The target was a sigma-70 family RNA polymerase sigma factor from Streptomyces.

Target sequence: MRRARISDIRIGFEAFCEANREPYVRYAEKWIDDLAEARRCVEAVFDALEPRWVSVLGTQSPAARVWKDLRAEAAHRTPDVGSPAGKFHAVLRDDQADIVLLHHDLRLPLERAARLMGLDRPIAQALLRGAERDLSERFEA

Starting binder: MSIADLTPEELEELFEEARRGGSSFRLIIYILVILAPEDGDLASLSPRKRAIYLAAREIYRAYKAGRREATPEEFLERVRRYLRQ

Backbone model:
């Protein structure tokens, strides 16, 4: 019983990593502008996550927790605001910048972008509307 | 793959998806303006990518000048114009 449950937890962690690796790398590339370093960024996030996986599964939104770690790691590896992601984060709140990057630049369907960030679709749509309003005030005033 | 790598046909699909998702054409223009590299770096881009950024800049300048909101069709025509150069 306990041994089989540990095996299921390990399989679940590996499945999470496989499902998210490619979009996480694409996102990290918007910060780092170096594919090899973007891959190392994502693997570092997964390596740090592995011993905490059971704890993270107990949170209300595991995806949101891991997404926050990914954003922090990618930003940490980025020297300045000159990257695409840095440019968006300089003028928008972090969640607004991320949903814009995922949905409009990387062209992920909104529901998939929201799931990566651990957000419900209506919240993701509200972030996009807020981003448009904030950019209109900034760029057309 | 980036929004600036899209063909005109893919851009049309993007604009329709954005409309269904509640985002406007203006937001797409702002995104392109934010993503655009400095003028010195524009010359090193692929012709399509450069055309997209230049077309977006023209639309944005019109917005700042108080002109009527441009359409996706106007944007795409400007992209095609730059591609013919």
């Amino acid at each position: 019983m306990r041994r089989a449950r540990i095996s299921d937890i390990r399989i679940g962690f590996e499945a999470f990593c496989e499902a998210n690796r490619e979009p996480y790398v694409r996102y990290a590339e918007k910060w780092i502008d170096d594919l090899a370093e973007a891959r190392r960024c994502v693997e570092a996030v997964f390596d740090a996550l592995e011993p905490r996986w059971v704890s993270v599964l107990g949170t209300q939104s595991p995806a949101a927790r891991v997404w926050k770690d990914l954003r922090a790691e990618a930003a940490h590896r980025t020297p300045d605001v000159g990257s695409p992601a840095g440019k968006f984060h300089a003028v928008l709140r972090d969640d607004q910048a991320d949903i814009v990057l995922l949905h409009h630049d990387l062209r992920l369907p909104l529901e998939r972008a929201a799931r990566l960030m651990g957000l419900d679709r209506p919240i993701a749509q509200a972030l996009l509307r807020g981003a448009e309003r904030d950019l209109s005030e900034r760029f057309e005033a | 793959m980036s929004i600036a790598d899209l063909t005109p046909e893919e851009l049309e699909e993007l604009f329709e998806e954005a409309r269904r998702g509640g985002s406007s054409f203006r937001l797409i223009i702002y995104i392109l303006v934010i993503l655009a590299p400095e003028d010195g770096d524009l010359a090193s881009l692929s012709p399509r990518k450069r055309a997209i950024y230049l077309a977006a800049r023209e639309i944005y300048r019109a917005y700042k000048a108080g002109r009527r909101e441009a359409t996706p069709e106007e944007f795409l025509e400007r992209v095609r114009r730059y591609l013919r150069q």

All structures and binding outcomes here were computed, and only experiments could confirm them.

We began with S24F/Y63R. The binder's loop residue S24 hydrogen-bonded to target E132, while Y63, in helix 4, grazed target E140. The variant was a far poorer predicted binder and could not be placed reliably on the target. Replacing a small hydrogen-bonding residue with a bulky ring may have hurt, though either mutation could have been responsible.

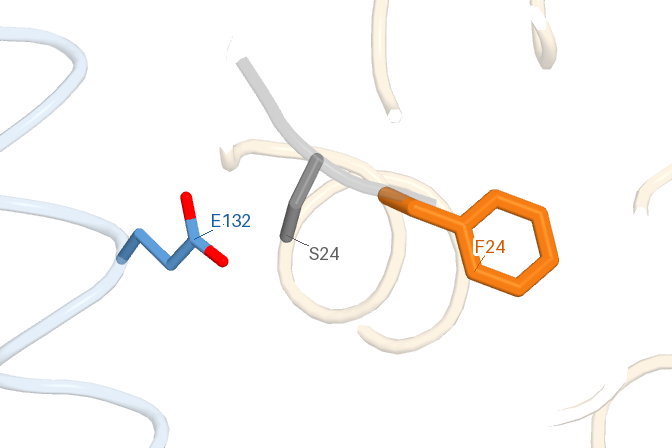
S24F near target E132, with the variant overlaid on the earlier pose; old side chain gray, new one orange, target residues blue. The close-ups each come from a single predicted structure, whose polar contacts are dashed; the text goes by what most predictions agree on, which may be fewer bonds.

The next step was Y63F, again at the tyrosine bordering target E140. This gave a better predicted binder, which became the template, the design on which further mutations were made. F63 still only brushed E140, and the backbone of binder L35 gained a hydrogen bond to target K87. The hydroxyl seemed dispensable, but the local contacts did not explain the gain.

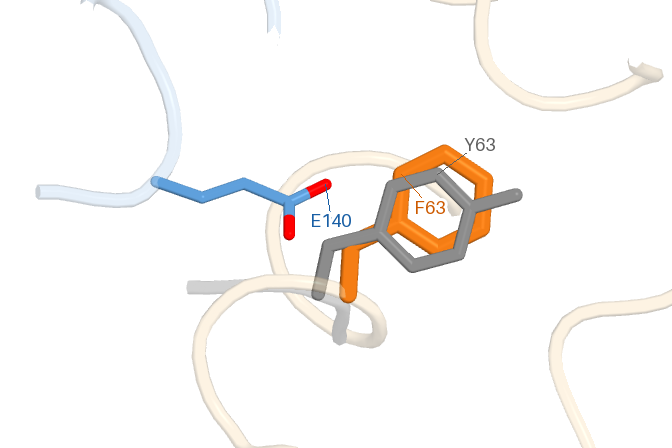
Y63F beside target E140.

M1P/S2A changed the binder's N-terminus, where M1 skimmed target K30, D105 and L106, and S2 hydrogen-bonded to D105. Predicted binding was about the same, so the template stayed. Both new residues touched the target only lightly, suggesting that the serine's bond was expendable.

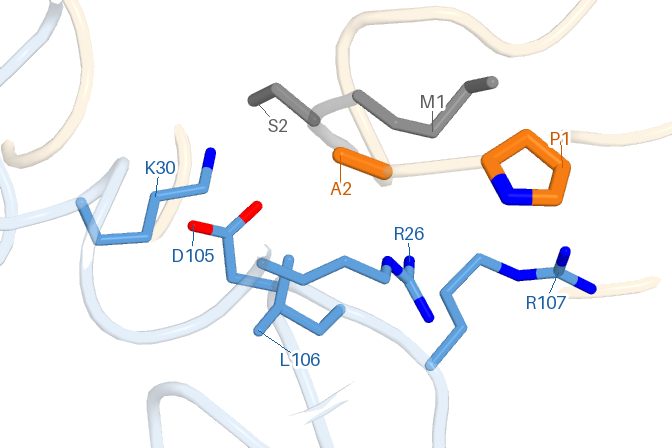
M1P/S2A with target R26, K30, D105, L106 and R107.

Then came S24F/I34N. Binder S24 bonded to target E132, and I34, in helix 2, nestled against target K87, F88, L135 and F139. The result was a much poorer predicted binder, with no trustworthy model of the complex. S24F was a suspect again, although polar asparagine probably also suited that largely hydrophobic patch badly.

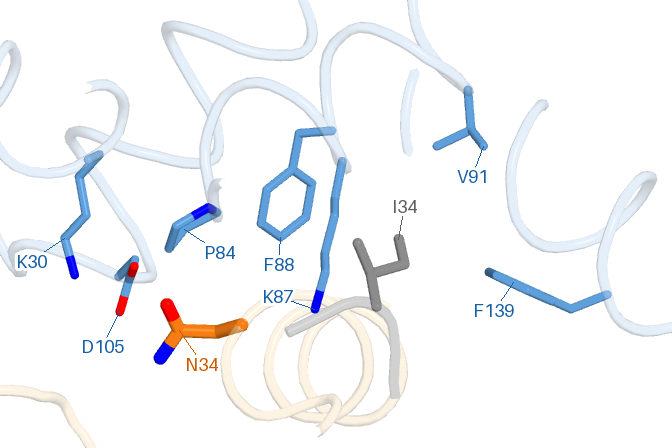
I34N, overlaid on the earlier pose, near target K87, F88 and F139.

In E13A/L27Y, the helix 1 glutamate had no lasting target contact, and the helix 2 leucine rested on target E132. The pair made a better predicted binder and was carried forward. Y27 hydrogen-bonded to target H104 and lay against H104, E132 and L135. Its larger ring and polar tip plausibly suited this mix of polar and greasy neighbors.

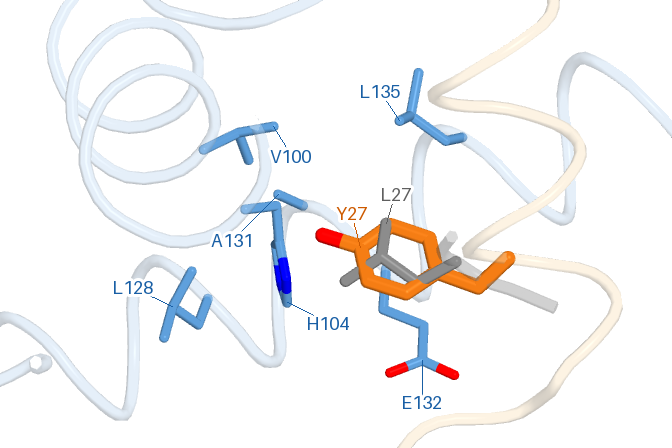
L27Y among target H104, A131, E132 and L135.

S23V/Y30K replaced a loop serine bonded to target E132 and a helix 2 tyrosine that covered target S136, F139 and E140, hydrogen-bonding to the last. This was a far poorer predicted binder. V23 hardly reached E132, and the new lysine kept only F139. Losing the broad aromatic face was the likelier cause, though it was not tested alone.

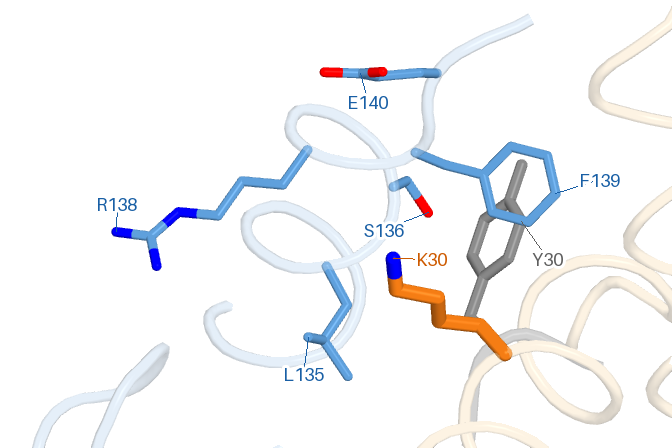
Y30K with target L135, S136, F139 and E140.

L35I/A36M followed, at the end of helix 2. Binder L35 leaned on target F88 and D105, and the backbone of A36 bonded to target K87. Predicted binding fell sharply. M36 preserved that bond, but I35 contacted target P84 in place of D105, and binder I34 lost its backbone bond to K87. Isoleucine's branch near the backbone may have fitted badly, or methionine may have been too large.

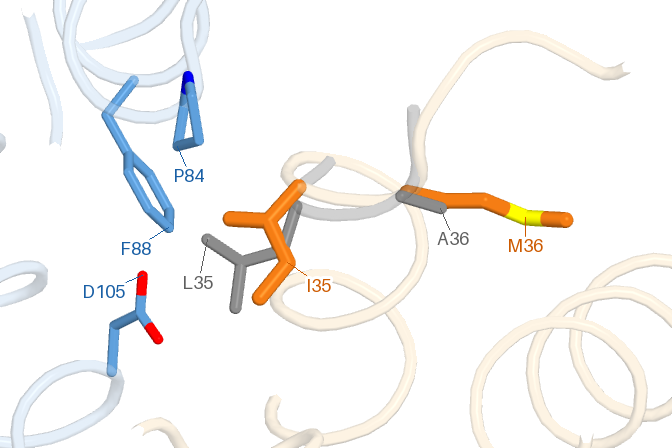
L35I/A36M near target P84, F88 and D105.

Y27L restored leucine where the tyrosine had spanned target H104, E132 and L135. The reversion was a poorer predicted binder, so Y27 stayed. Leucine reached only E132. Because E13A was still present, this step isolated the benefit of the tyrosine, which probably came from its wider coverage.

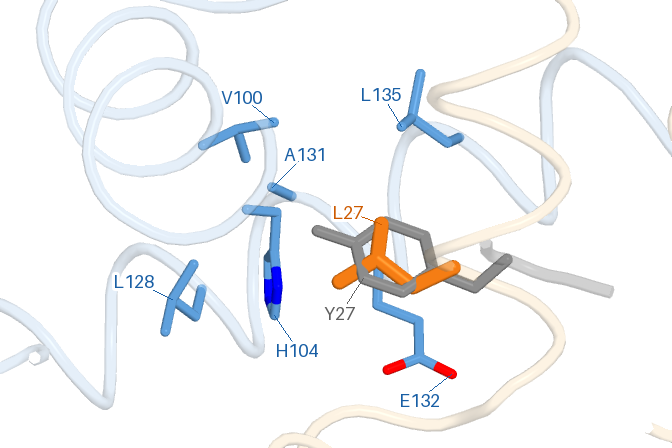
Y27L among target H104, E132 and L135.

With S2T/Y30F, we returned to the binder residues that hydrogen-bonded to target D105 and E140, respectively. A poorer predicted binder resulted. T2 made only glancing contacts, while F30 sat on target L135 and F139, without the hold on S136 and E140. Since S2 had seemed expendable, the missing tyrosine hydroxyl was the more likely cost.

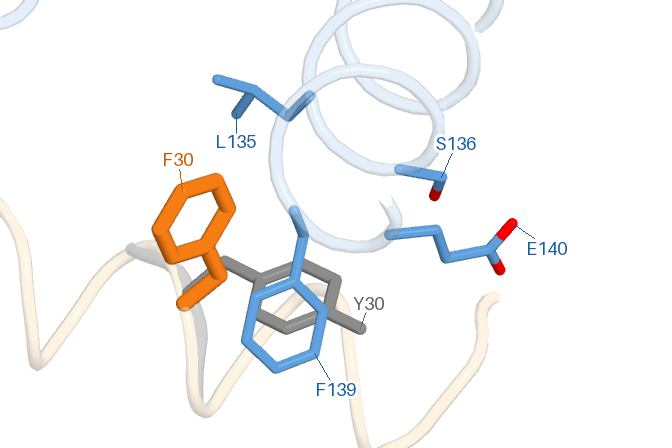
Y30F with target L135, S136, F139 and E140.

L35T altered only the leucine lying against target F88 and D105. It yielded a much poorer predicted binder. T35 retained F88 but lost D105, and binder S2 and I3 lost their hydrogen bonds to that aspartate too. Threonine was probably too short and polar to fill the leucine's space.

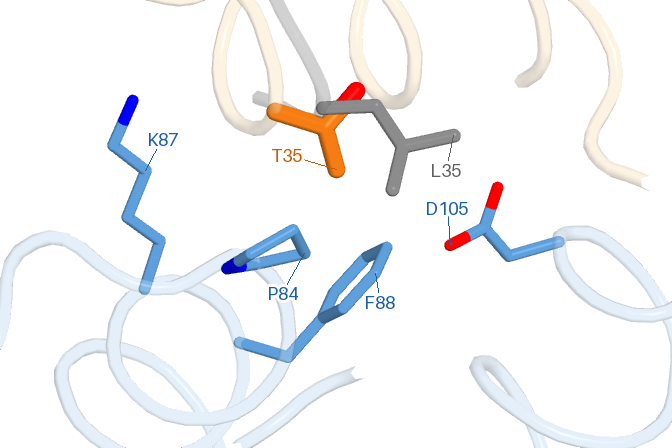
L35T beside target P84, K87, F88 and D105.

Next was Y30T/I31V. Binder Y30 lay over target S136, F139 and E140, and I31 fitted among target F88, V100 and H104. The variant was a poorer predicted binder by a wide margin. T30 turned to target L135, bonding to its backbone, and V31 kept only F88. Shrinking both side chains likely left the helix underpacked.

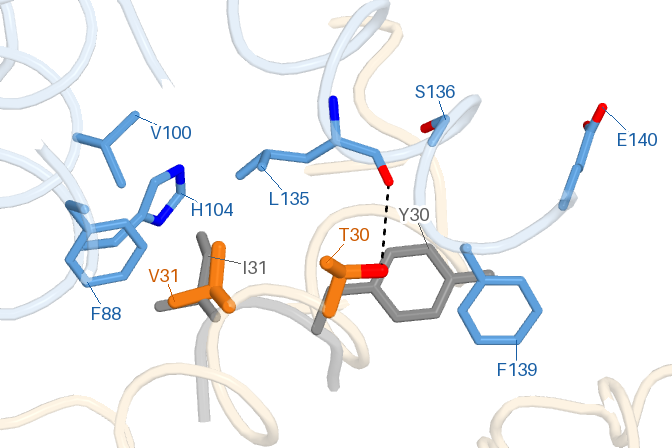
Y30T/I31V with target F88, V100, H104, L135, F139 and E140.

L14Y/E17M took us to helix 1, where L14 just reached target R107 and E17 had no steady target partner. It proved neither a better nor a poorer predicted binder and was not kept. Y14 settled against R107 and hydrogen-bonded to target H104, while M17 stayed unengaged. Binder Y27 lost its own bond to H104, so gain and loss may have canceled.

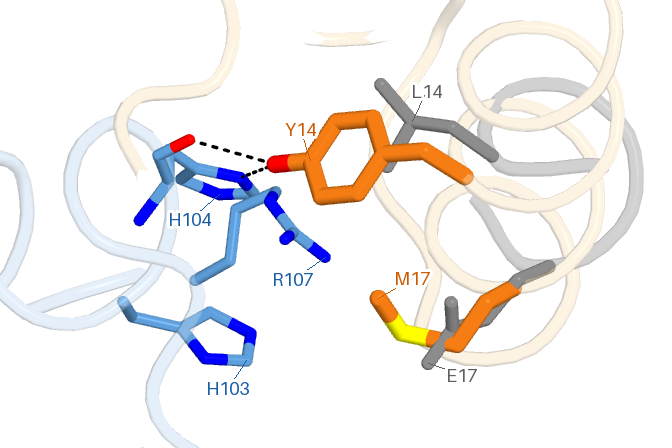
L14Y/E17M with target H103, H104 and R107.

Y30A/I34N exchanged the tyrosine bonded to target E140 and the isoleucine bridging target K87, F88, L135 and F139. Out came a far poorer predicted binder. A30 touched L135 and F139 without bonding to E140, and N34 held only K87 and F88. Other binder residues picked up F139, apparently without making up for the lost hydrophobic bulk.

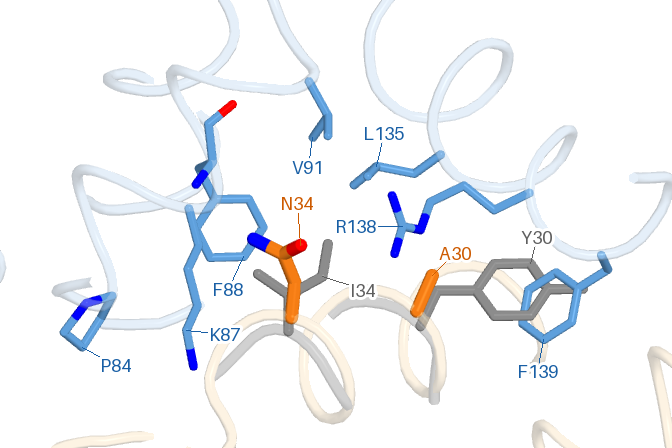
Y30A/I34N near target K87, F88, L135 and F139.

In Y30F/L35Y, the same tyrosine changed along with the leucine on target F88 and D105. This too was a much poorer predicted binder. Y35 spread across target K30, P84, F88, L101 and D105, bonding to D105, yet F30 contacted only target L135, and binder S24 and Y27 each lost a hydrogen bond. The large ring may have nudged the helix out of place, adding to any cost of Y30F.

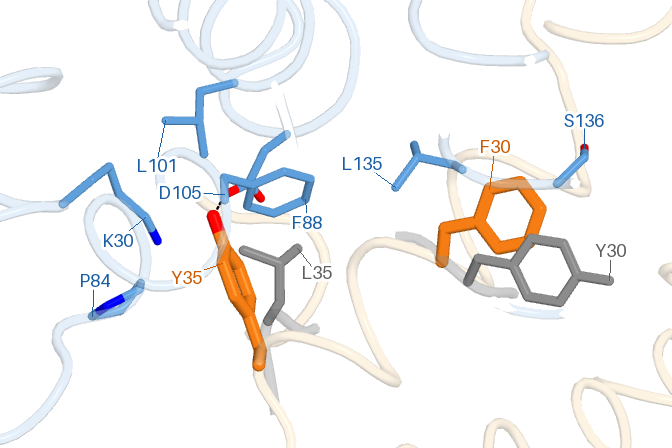
Y30F/L35Y with target K30, P84, F88, L101, D105 and L135.

S23L/A36T involved two binder loops, with S23 bonded to target E132 and the A36 backbone to target K87. It was a comparable predicted binder, leaving the template unchanged. L23 lay along target L128, R129 and E132, and T36 maintained the backbone bond. The added packing may have been offset by lost hydrogen bonds, including that from binder I34 to K87.

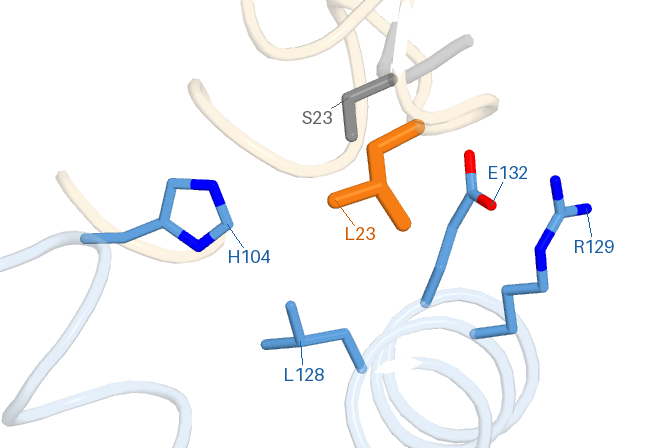
S23L near target H104, L128, R129 and E132.

S2A/S23V removed the serine hydroxyls at the binder's hydrogen bonds to target D105 and E132. The combination was a better predicted binder and became the template. Both new residues made only faint contact. Elsewhere, the backbone of binder M1 bonded to target R107, and binder Y27 reached target A131 while giving up its bond to H104. A subtle resettling may have helped, but neither mutation could be credited alone.

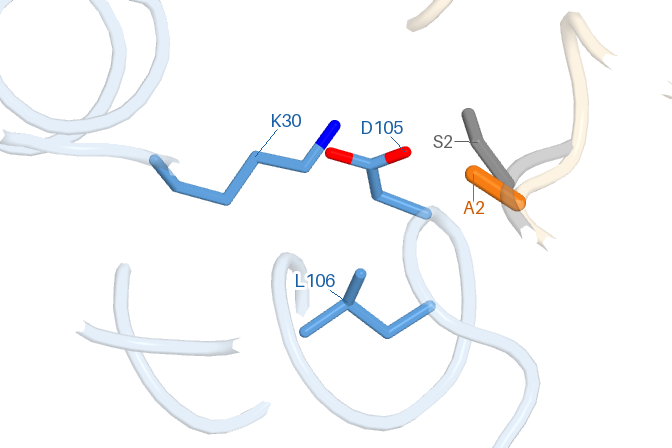
S2A beside target K30, D105 and L106.

That design, carrying S2A/E13A/S23V/L27Y/Y63F, was the best overall, a far better predicted binder than the start, with a confidently modeled interface.

Final binder: MAIADLTPEELEALFEEARRGGVSFRYIIYILVILAPEDGDLASLSPRKRAIYLAAREIYRAFKAGRREATPEEFLERVRRYLRQ

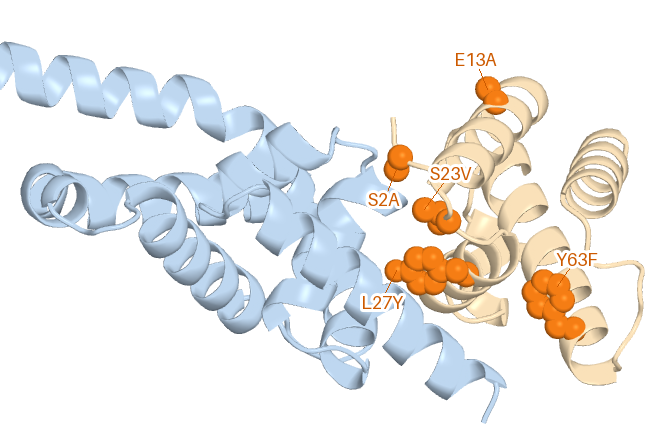
The final complex, with the target pale blue, the binder pale orange and side chains that differ from the start as orange spheres.

So what did this target want? The predictions favored an interface carried by the binder's helix 2. Tyrosine was preferred over leucine at 27, covering target H104, A131, E132 and L135, even without its hydrogen bond. Tyrosine at 30 combined packing against target F139 with a bond to E140. Isoleucines at 31 and 34 and leucine at 35 supplied medium-sized hydrophobic side chains around target F88. At the edges, binder R26 formed a salt bridge with target E140, and the backbones of binder I3, S24 and A36 bonded to target D105, E132 and K87, respectively. Binder positions 2 and 23 accepted small nonpolar residues.

The predictions argued most directly against leucine at binder position 27 and threonine at 35. From paired mutations only, they also disfavored replacing Y30, shrinking I31, making I34 polar, putting isoleucine or tyrosine at 35, and placing phenylalanine at 24.